Antibody Fv against a bacterial HTH deoR-type domain: substitution notes

The target is an HTH deoR-type domain-containing protein from Bacteria; domains of this type typically bind DNA. The binder is an antibody Fv, made of a heavy and a light variable domain. Nothing here has been measured in a lab: the structures are predicted, and each effect is called from a structure prediction model's score for the interface. Residues are numbered sequentially along each chain as shown, not by an antibody scheme.

Target sequence: MNTTDRRMEIINILLVRRRTTARELAEEFGVTTRTIRNDIQALSPGYPIYTQQGGAGGIFIGEDYKPYINTLSSDELDTLCEIYRQAEGTHKKILLQILNKYGPDKLEV

Starting design: VH: EVQLVESGGDLVKPGGSLKLSCAASRFTFSQYAMSWVRQTPDKRLEWVATIDTDPGDIYYPDSVKGRFTISRDNAKNTLYLQMSSLRSEDTAMYYCAREYIDYIEYWGQGTSVTVSS VL: DVVMTQTPLSLPVSLGDQASISCRSSQSLVDMDGENSLHWYLQKPGQSPKVLMYKVSNRFSGVSDRFSGSGSGTDFTLKISRVEAEDLGVYFCSQTVGTPLTFGAGTKLELK

Co-folded model of the target and the binder:
Amino acid sequence: MNTTDRRMEIINILLVRRRTTARELAEEFGVTTRTIRNDIQALSPGYPIYTQQGGAGGIFIGEDYKPYINTLSSDELDTLCEIYRQAEGTHKKILLQILNKYGPDKLEV
Amino acid sequence: EVQLVESGGDLVKPGGSLKLSCAASRFTFSQYAMSWVRQTPDKRLEWVATIDTDPGDIYYPDSVKGRFTISRDNAKNTLYLQMSSLRSEDTAMYYCAREYIDYIEYWGQGTSVTVSS
Amino acid sequence: DVVMTQTPLSLPVSLGDQASISCRSSQSLVDMDGENSLHWYLQKPGQSPKVLMYKVSNRFSGVSDRFSGSGSGTDFTLKISRVEAEDLGVYFCSQTVGTPLTFGAGTKLELK
Repeated sequence: MNTTDRRMEIINILLVRRRTTARELAEEFGVTTRTIRNDIQALSPGYPIYTQQGGAGGIFIGEDYKPYINTLSSDELDTLCEIYRQAEGTHKKILLQILNKYGPDKLEV
Repeated sequence: EVQLVESGGDLVKPGGSLKLSCAASRFTFSQYAMSWVRQTPDKRLEWVATIDTDPGDIYYPDSVKGRFTISRDNAKNTLYLQMSSLRSEDTAMYYCAREYIDYIEYWGQGTSVTVSS
Repeated sequence: DVVMTQTPLSLPVSLGDQASISCRSSQSLVDMDGENSLHWYLQKPGQSPKVLMYKVSNRFSGVSDRFSGSGSGTDFTLKISRVEAEDLGVYFCSQTVGTPLTFGAGTKLELK
């Protein structure tokens, strides 16, 4: 993966997870945390990325940064919500992430 | 076991050039960031360069930037350090190193570089 | 640059003693994940350095549980509960929170 593609994937990861760590990104991309730190520094002027220290520390993207919000059709939303209500474990978690990324701002399921 | 064997160390005059090699074996070379670290005659350790796994992710301290070039050939499992404009303060034992995430996991045996008039 | 200061520079011991080595940094070593990026290496006589501890308290594979690391922020300690002959050599601390990566000057663990 080249540097540009990796940086765009970091944004996609943050849009889905809202929070990650430099260690998680380094392991997932197979690079050093030094490379991830440089990526975050390069992305910060264009994206609302911030970091926090401490036990709940990590790399975050602003709660209001939702560039794909409301992009589901009503049929897509209804179908995903129905599946989500029936889902368990990891599937329920991932379905909620999809709904938060592409669904309405105040989705109640 | 991971194996790193450096070569190419020599006696050179100030302003000269030298290319170091590191033969890597017993691991998937292309999956790891690689570094050069040197030990000066006073036994201090000094980081020299890192090349990560993705193209273009290369790092140098200011002391060598513009004079040294790290590169890798993944097909030959070989790490390189091209040194130019050498100075007496570049005299050191040069170690090839494999990084894991954010620390140096394995060190090679070293190759000696002496820059003297 | 982050300056790493080790004390003592020389630590004479008898076999079986406890040993304690200090490493102090000029800046906090807490990284963007909230962890301390401080590592320890041992260079035995006539050998290249080898990793001993990473991220303060994690022992590398094959390292005896006689070694323990502690500390946070700017002050760190490596302890050896019972020194054995194989522990003799020079101990280096290192930080990877900043660029350039930097090392302490080393602590030589040697017999009295």

In the starting design, CDR-H2 of the heavy chain lies along the target's N-terminal end and its 30–35 stretch. Heavy Asp54 and Asp57 form salt bridges with target Arg6, heavy Asp52 hydrogen-bonds to target Thr32 and Thr35, and heavy Thr50 and Tyr59 reach target Arg34 and Thr35. In CDR-H3, heavy Glu99 pairs with target Arg34, while heavy Ile101 packs against target Ala26 and Glu27. The light chain covers the other side: Met32 in CDR-L1 rests on target Ala22, Arg37, Thr51 and Ile59, and CDR-L3 hydrogen-bonds to target Arg37. Each trial below is compared with the parent, meaning the best design so far.

Trial 1 is heavy D54S, in CDR-H2. The verdict on D54S is improved binding, as predicted, and it becomes the parent. Asp54 forms a salt bridge with target Arg6. Ser54 gives up that charge pairing but hydrogen-bonds to Arg6 and, through its side chain, to the backbone of target Met1. The contacts alone don't show why this trade should help; the smaller side chain may simply be easier to accommodate.

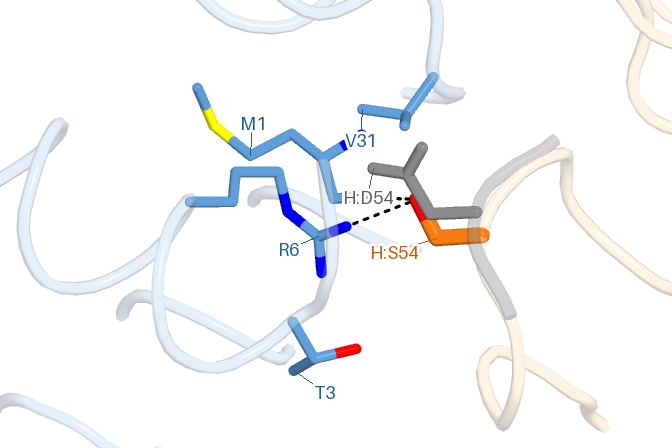
Heavy D54S near target Met1, Thr3, Arg6 and Val31, with the old side chain in gray, the new one in orange and the target's residues in blue. Here and below, any dashes link polar atoms that lie close in one sampled model; only those that persist from model to model count as bonds in the text.

Trial 2 is heavy T50V/Y59L/I101F, two substitutions in CDR-H2 and one in CDR-H3. For T50V/Y59L/I101F, predicted binding to the target is lower, and the parent stays. Val50 still packs on target Arg34 but loses Thr50's hydrogen bond to it. Leu59 leaves target Thr35, where Tyr59 both packs and hydrogen-bonds, and packs on Arg34 instead. Phe101 spreads over target Arg23, Ala26, Glu27 and Thr33, but the backbone hydrogen bond between Ile101 and Thr33 is gone. The lost polar contacts may outweigh the added packing, though the trial can't say which substitution costs most.

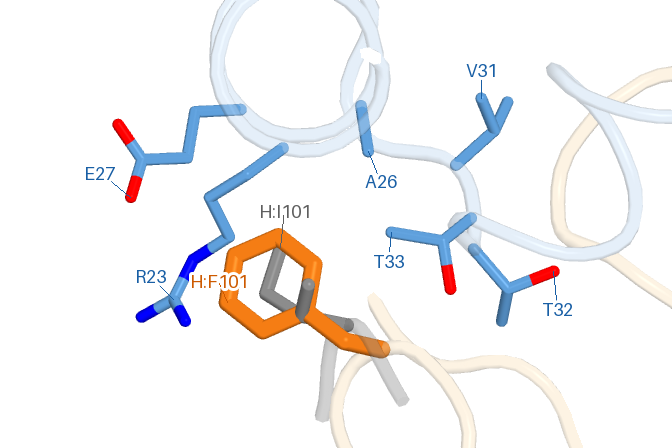
Heavy I101F near target Arg23, Ala26, Glu27, Val31, Thr32 and Thr33.

Trial 3 is heavy S54F/E99Q with light T99Y, touching CDR-H2, CDR-H3 and CDR-L3. If the binder undergoes S54F/E99Q/T99Y, its complex with the target is predicted to form less readily, so the parent stays. Phe54 packs on target Met1, Asn2 and Val31 but drops both of Ser54's hydrogen bonds. Gln99 loses the salt bridge to target Arg34 and has only slight contact with Thr32. Light Tyr99 does gain packing on Arg34, where Thr99 has little contact, yet heavy Thr50 lets go of that same arginine. Replacing a charged Glu with a neutral Gln opposite Arg34 is a plausible part of the cost.

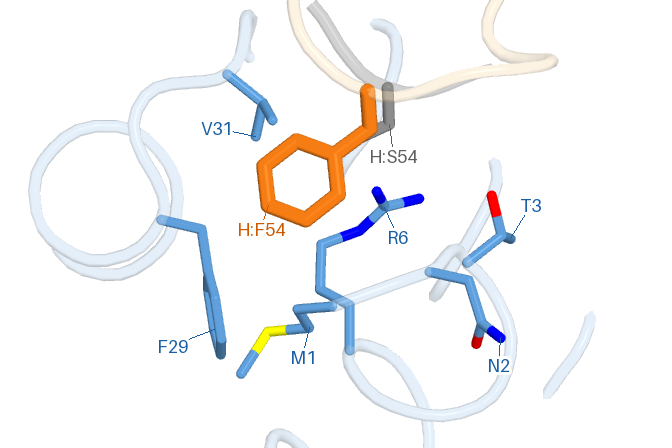
Heavy S54F near target Met1, Asn2, Thr3, Arg6, Phe29 and Val31.

Trial 4 is heavy S54D/P55E with light M32I, in CDR-H2 and CDR-L1. For binding to the target, S54D/P55E/M32I is predicted to be harmful, and the parent stays. Asp54 regains the salt bridge with target Arg6 and hydrogen-bonds to the backbone of target Thr3. Glu55 finds no lasting contact, much as Pro55 only grazes Thr3. Light Ile32 keeps target Arg37 and Ile59 but gives up Ala22 and Thr51, which Met32 covers. The shorter Ile may leave part of that surface uncovered, but the three effects can't be separated.

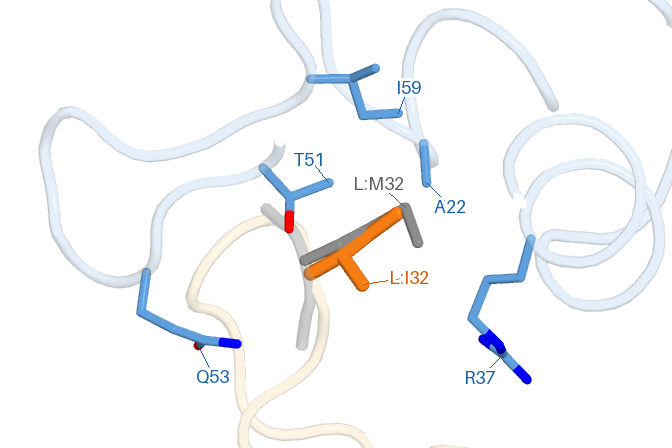
Light M32I near target Ala22, Arg37, Thr51, Gln53 and Ile59.

Trial 5 is heavy I101Q alone, in CDR-H3. The verdict on I101Q is reduced binding, by prediction, and the parent stays. Ile101 packs on target Ala26 and Glu27 and shares a backbone hydrogen bond with Thr33. Gln101 loses all of this and only grazes Arg23. The neighbouring heavy Asp102 picks up a hydrogen bond to Thr33 and a salt bridge with Arg37, without rescuing the score. A polar Gln is probably a poor stand-in for a hydrophobic side chain here.

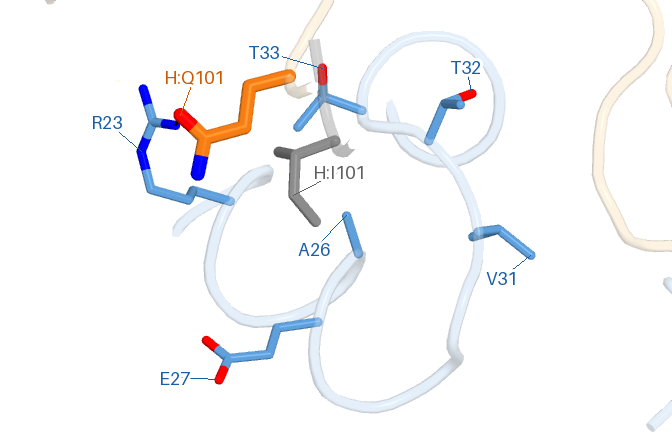
Heavy I101Q near target Arg23, Ala26, Glu27, Val31, Thr32 and Thr33.

Trial 6 is heavy D52S alone, in CDR-H2. For D52S, predicted binding to the target is much lower, and the parent stays. Asp52 packs on target Val31 and Thr32 and hydrogen-bonds to the backbone of Thr32 and to the side chains of Thr32 and Thr35. Ser52 keeps only the packing on Val31. Ser is shorter and uncharged, which likely explains why it doesn't replace those hydrogen bonds.

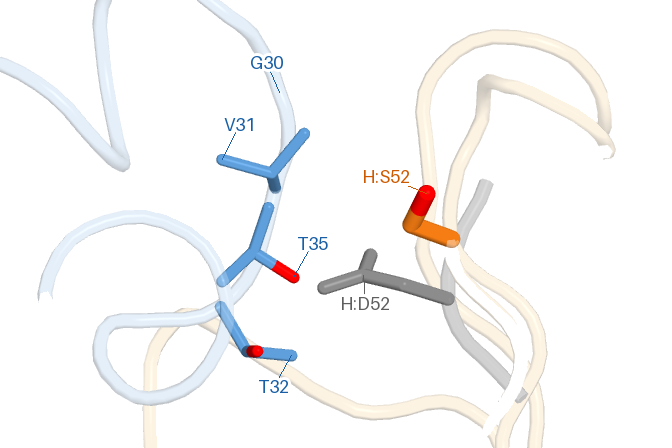
Heavy D52S near target Gly30, Val31, Thr32 and Thr35.

Trial 7 is heavy T53V/D57E with light G98Y, in CDR-H2 and CDR-L3. If the binder undergoes T53V/D57E/G98Y, its complex is predicted to form less readily, and the parent stays. Val53 loses Thr53's hydrogen bond to the backbone of target Gly30. Glu57 keeps the hydrogen bond to target Thr3 and the salt bridge with Arg6, but its charge now lies near that of target Asp39. Light Tyr98 has no more than Gly98's slight contact with Arg37. Val's hydrocarbon side chain can't hydrogen-bond, which may contribute, but no single substitution can be blamed.

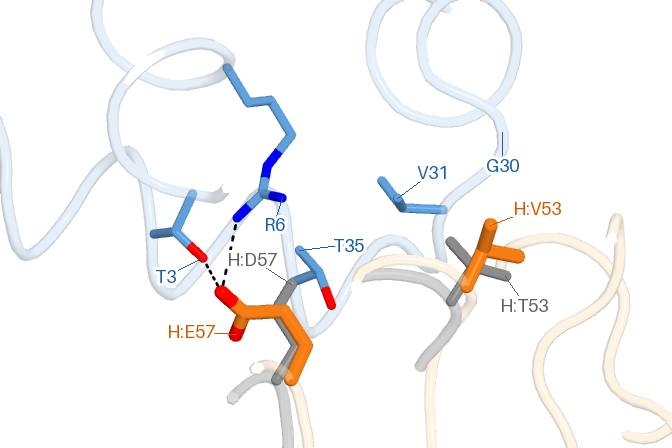
Heavy T53V and D57E near target Thr3, Arg6, Gly30, Val31 and Thr35.

Trial 8 is heavy T53I/P55G with light M32F, in CDR-H2 and CDR-L1. For binding to the target, T53I/P55G/M32F is predicted to be severely harmful, and the parent stays. Ile53 packs on target Gly30 but loses the hydrogen bond to its backbone, and Gly55 has no lasting contact. Light Phe32 reaches target Ile40 while losing Ala22. Elsewhere, heavy Asp52 drops its hydrogen bonds to Thr32. That disturbance fits the large fall, given what D52S does, but the cause remains shared among the three.

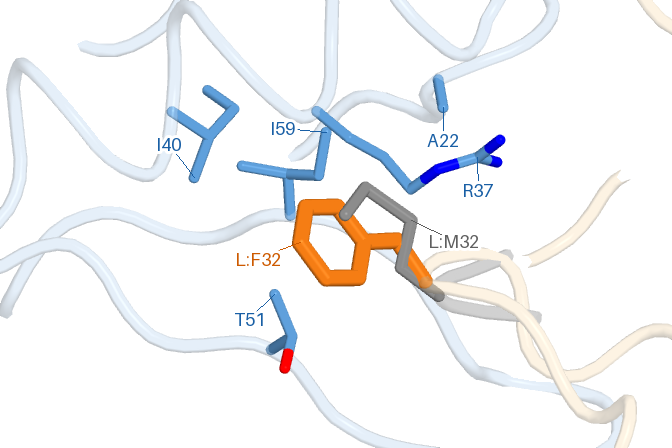
Light M32F near target Ala22, Arg37, Ile40, Thr51 and Ile59.

Trial 9 is heavy D52L alone. The verdict on D52L is strongly reduced binding, again a prediction, and the parent stays. The model doesn't place Leu52 reliably, so no new contacts can be described. What is clear is that Leu can't supply the side-chain hydrogen bonds Asp52 makes to target Thr32 and Thr35.

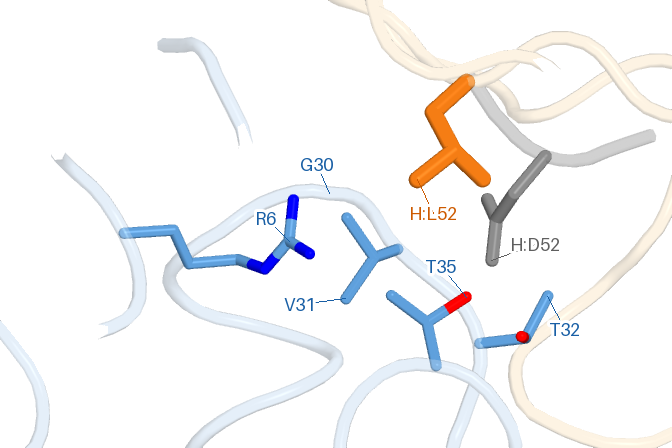
Heavy D52L near target Arg6, Gly30, Val31, Thr32 and Thr35.

Trial 10 is heavy T50L alone, at the start of CDR-H2. For T50L, predicted binding to the target is steady, and the parent is kept as it was. Leu50 still packs on target Arg34 but loses Thr50's hydrogen bond to it, and the backbone of light Val97 loses its hydrogen bond to Arg37. The larger hydrophobic side chain may make up for the lost polar contacts.

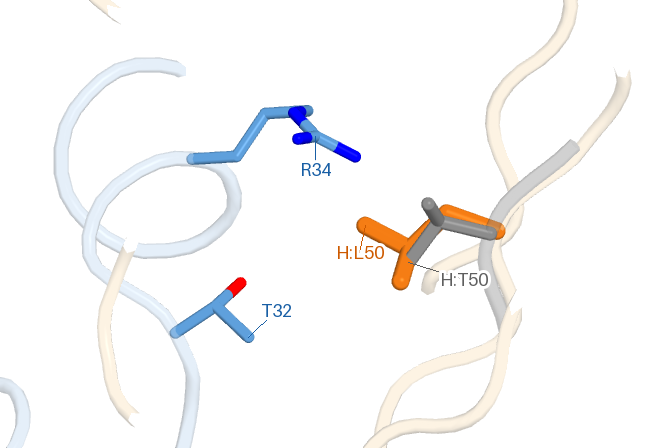
Heavy T50L near target Thr32 and Arg34.

Trial 11 is heavy D52R alone. If the binder undergoes D52R, its complex with the target is predicted to form far less readily, and the parent stays. As with Leu, the position of Arg52 is too uncertain to read contacts from. The substitution swaps a negative charge for a positive one in a region that already holds target Arg6 and Arg34, so repulsion is a reasonable guess.

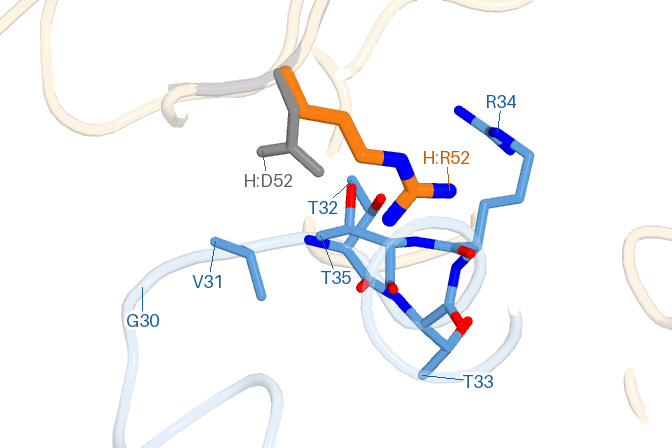
Heavy D52R laid onto the earlier design's pose, near target Gly30, Val31, Thr32, Thr33, Arg34 and Thr35.

Trial 12 is heavy T53S/Y59Q/I101P, in CDR-H2 and CDR-H3. For binding to the target, T53S/Y59Q/I101P is predicted to be harmful, and the parent stays. Ser53 hydrogen-bonds to the backbone of target Phe29 and Gly30, and Pro101 keeps Ile101's packing and its backbone hydrogen bond with Thr33. Gln59, however, exchanges Tyr59's contacts with Thr35 for a hydrogen bond to Arg34, and heavy Asp52 loses its contacts with the Thr32 side chain. Gln lacks Tyr's aromatic ring, one possible cost among several.

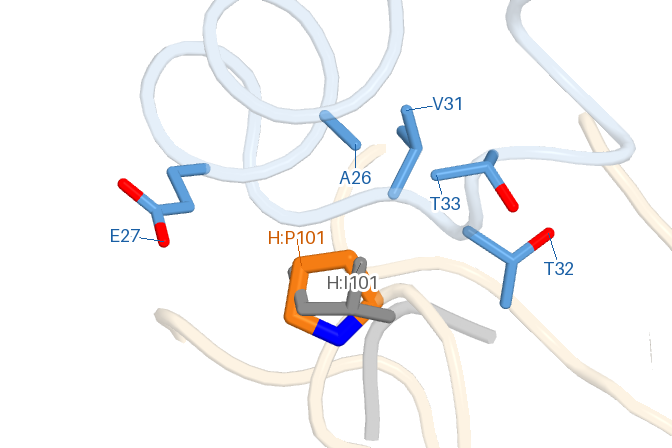
Heavy I101P near target Ala26, Glu27, Val31, Thr32 and Thr33.

Trial 13 is heavy E99S alone, in CDR-H3. The verdict on E99S is reduced binding, as computed, and the parent stays. Glu99's salt bridge with target Arg34 disappears, and Ser99 has no lasting contact. Light Gly98 and Thr99 gain hydrogen bonds to Arg34, while heavy Thr50 loses its grip on it. Removing the negative charge that faces Arg34 is the likeliest reason.

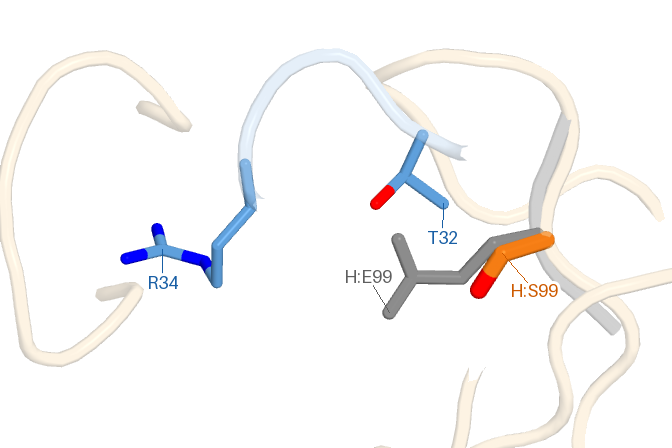
Heavy E99S near target Thr32 and Arg34.

Trial 14 is heavy D57E/Y59L with light D31S, in CDR-H2 and CDR-L1. For D57E/Y59L/D31S, predicted binding to the target is far lower, and the parent stays. In the parent, Asp57 holds target Thr3 and Arg6, Tyr59 holds Thr35, and light Asp31 only grazes Gln53. None of the three new side chains is placed with confidence, so the contacts don't explain the size of the drop or assign it to one substitution.

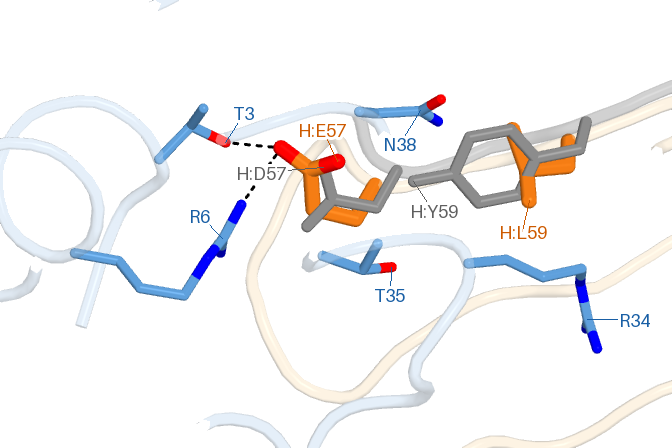
Heavy D57E and Y59L near target Thr3, Arg6, Arg34, Thr35 and Asn38.

Trial 15 is heavy P55E with light M32D/T99D, in CDR-H2, CDR-L1 and CDR-L3. If the binder undergoes P55E/M32D/T99D, its complex with the target is predicted to form more readily, and this design becomes the parent. Light Asp32 gives up Met32's packing on Arg37, Thr51 and Ile59. It packs instead on target Thr21 and Gly58, hydrogen-bonds to the backbone of Ala22 and shares a backbone hydrogen bond with Gly58. Heavy Glu55 and light Asp99 make no lasting contact, and heavy Thr53 loses its hydrogen bond to Gly30. Added negative charge may suit this arginine-rich surface, but the three substitutions aren't tested apart.

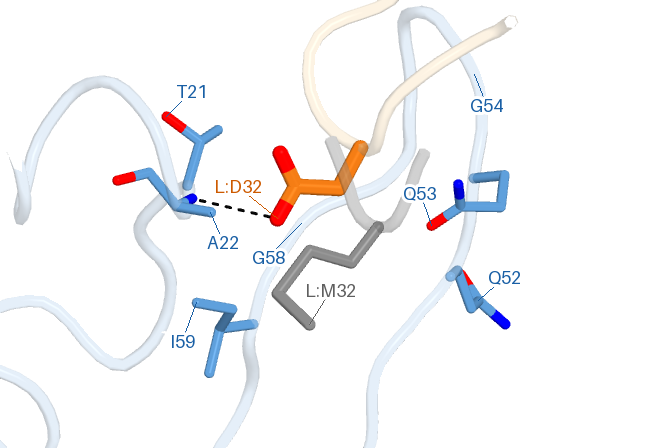
Light M32D near target Thr21, Ala22, Gln52, Gln53, Gly54, Gly58 and Ile59.

Trial 16 is light D31T alone, in CDR-L1. For binding to the target, D31T is predicted to be beneficial, and it is carried forward. In this parent, Asp31 forms salt bridges with target Arg23 and Arg37. Thr31 keeps a hydrogen bond to Arg23 and the backbone hydrogen bond with Gly54, while light Glu35 now packs on Arg23. Asp31 sits beside Asp32 and Asp33, so removing one of three adjacent negative charges may relieve repulsion within the loop.

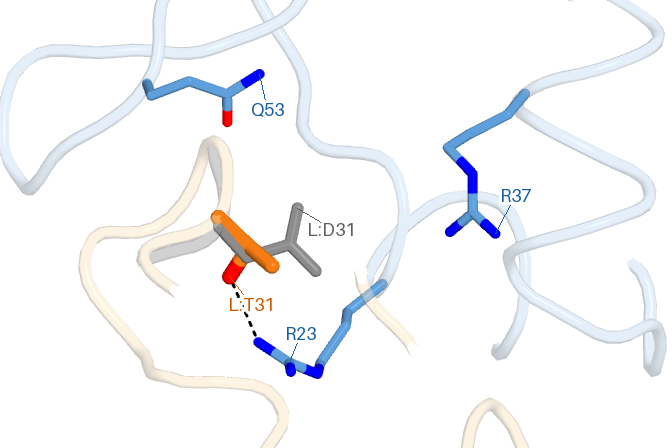
Light D31T near target Arg23, Arg37 and Gln53.

The best design overall is therefore the product of trial 16, carrying heavy D54S/P55E and light D31T/M32D/T99D. It is predicted to bind far better than the starting design.

Final design: VH: EVQLVESGGDLVKPGGSLKLSCAASRFTFSQYAMSWVRQTPDKRLEWVATIDTSEGDIYYPDSVKGRFTISRDNAKNTLYLQMSSLRSEDTAMYYCAREYIDYIEYWGQGTSVTVSS VL: DVVMTQTPLSLPVSLGDQASISCRSSQSLVTDDGENSLHWYLQKPGQSPKVLMYKVSNRFSGVSDRFSGSGSGTDFTLKISRVEAEDLGVYFCSQTVGDPLTFGAGTKLELK

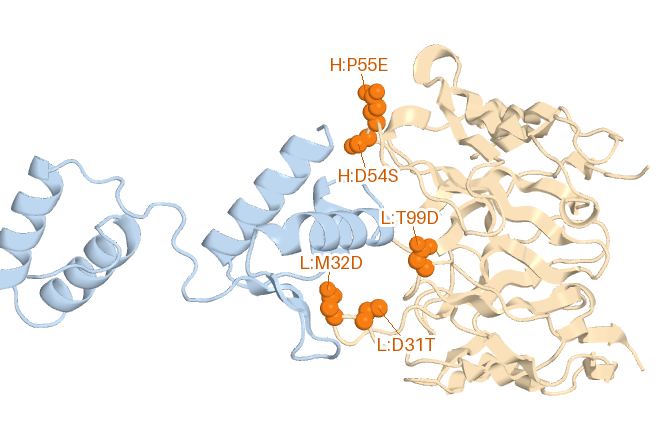
The whole final complex, with the target in pale blue, the binder in pale orange and the side chains that differ from the start as orange spheres.

What this target wants, as far as the predictions go, is acidic and polar side chains around its arginines and threonines, plus a hydrophobic contact from CDR-H3. Heavy Asp52 is the clearest case: Ser, Leu and Arg, each tried alone, all bring a large predicted loss, so the predictions favor keeping Asp. Heavy Ile101 should stay hydrophobic, since Gln alone does worse; Phe and Pro appear only in losing combinations. Heavy Glu99 is favored over Ser, although in the final design it packs on Thr32 with no salt bridge to Arg34.

Heavy position 54 favors a small polar Ser over Asp, while Phe fares poorly only in company. Heavy position 50 is more forgiving and accepts Leu. Heavy Tyr59 and Asp57 are best left alone, with less certainty, because their replacements were always tested in groups. The same doubt covers Thr53, whose hydrogen bond to Gly30 is absent from the final design and so doesn't look essential.

On the light chain, Thr is favored at 31 once Asp occupies 32. Asp32 itself, like light Asp99 and heavy Glu55, comes from a winning group, so its own share is unknown; Glu55 also appears in a losing one. The main things to avoid are losing the acid at heavy 52, placing a positive charge there, and putting a polar side chain at heavy 101.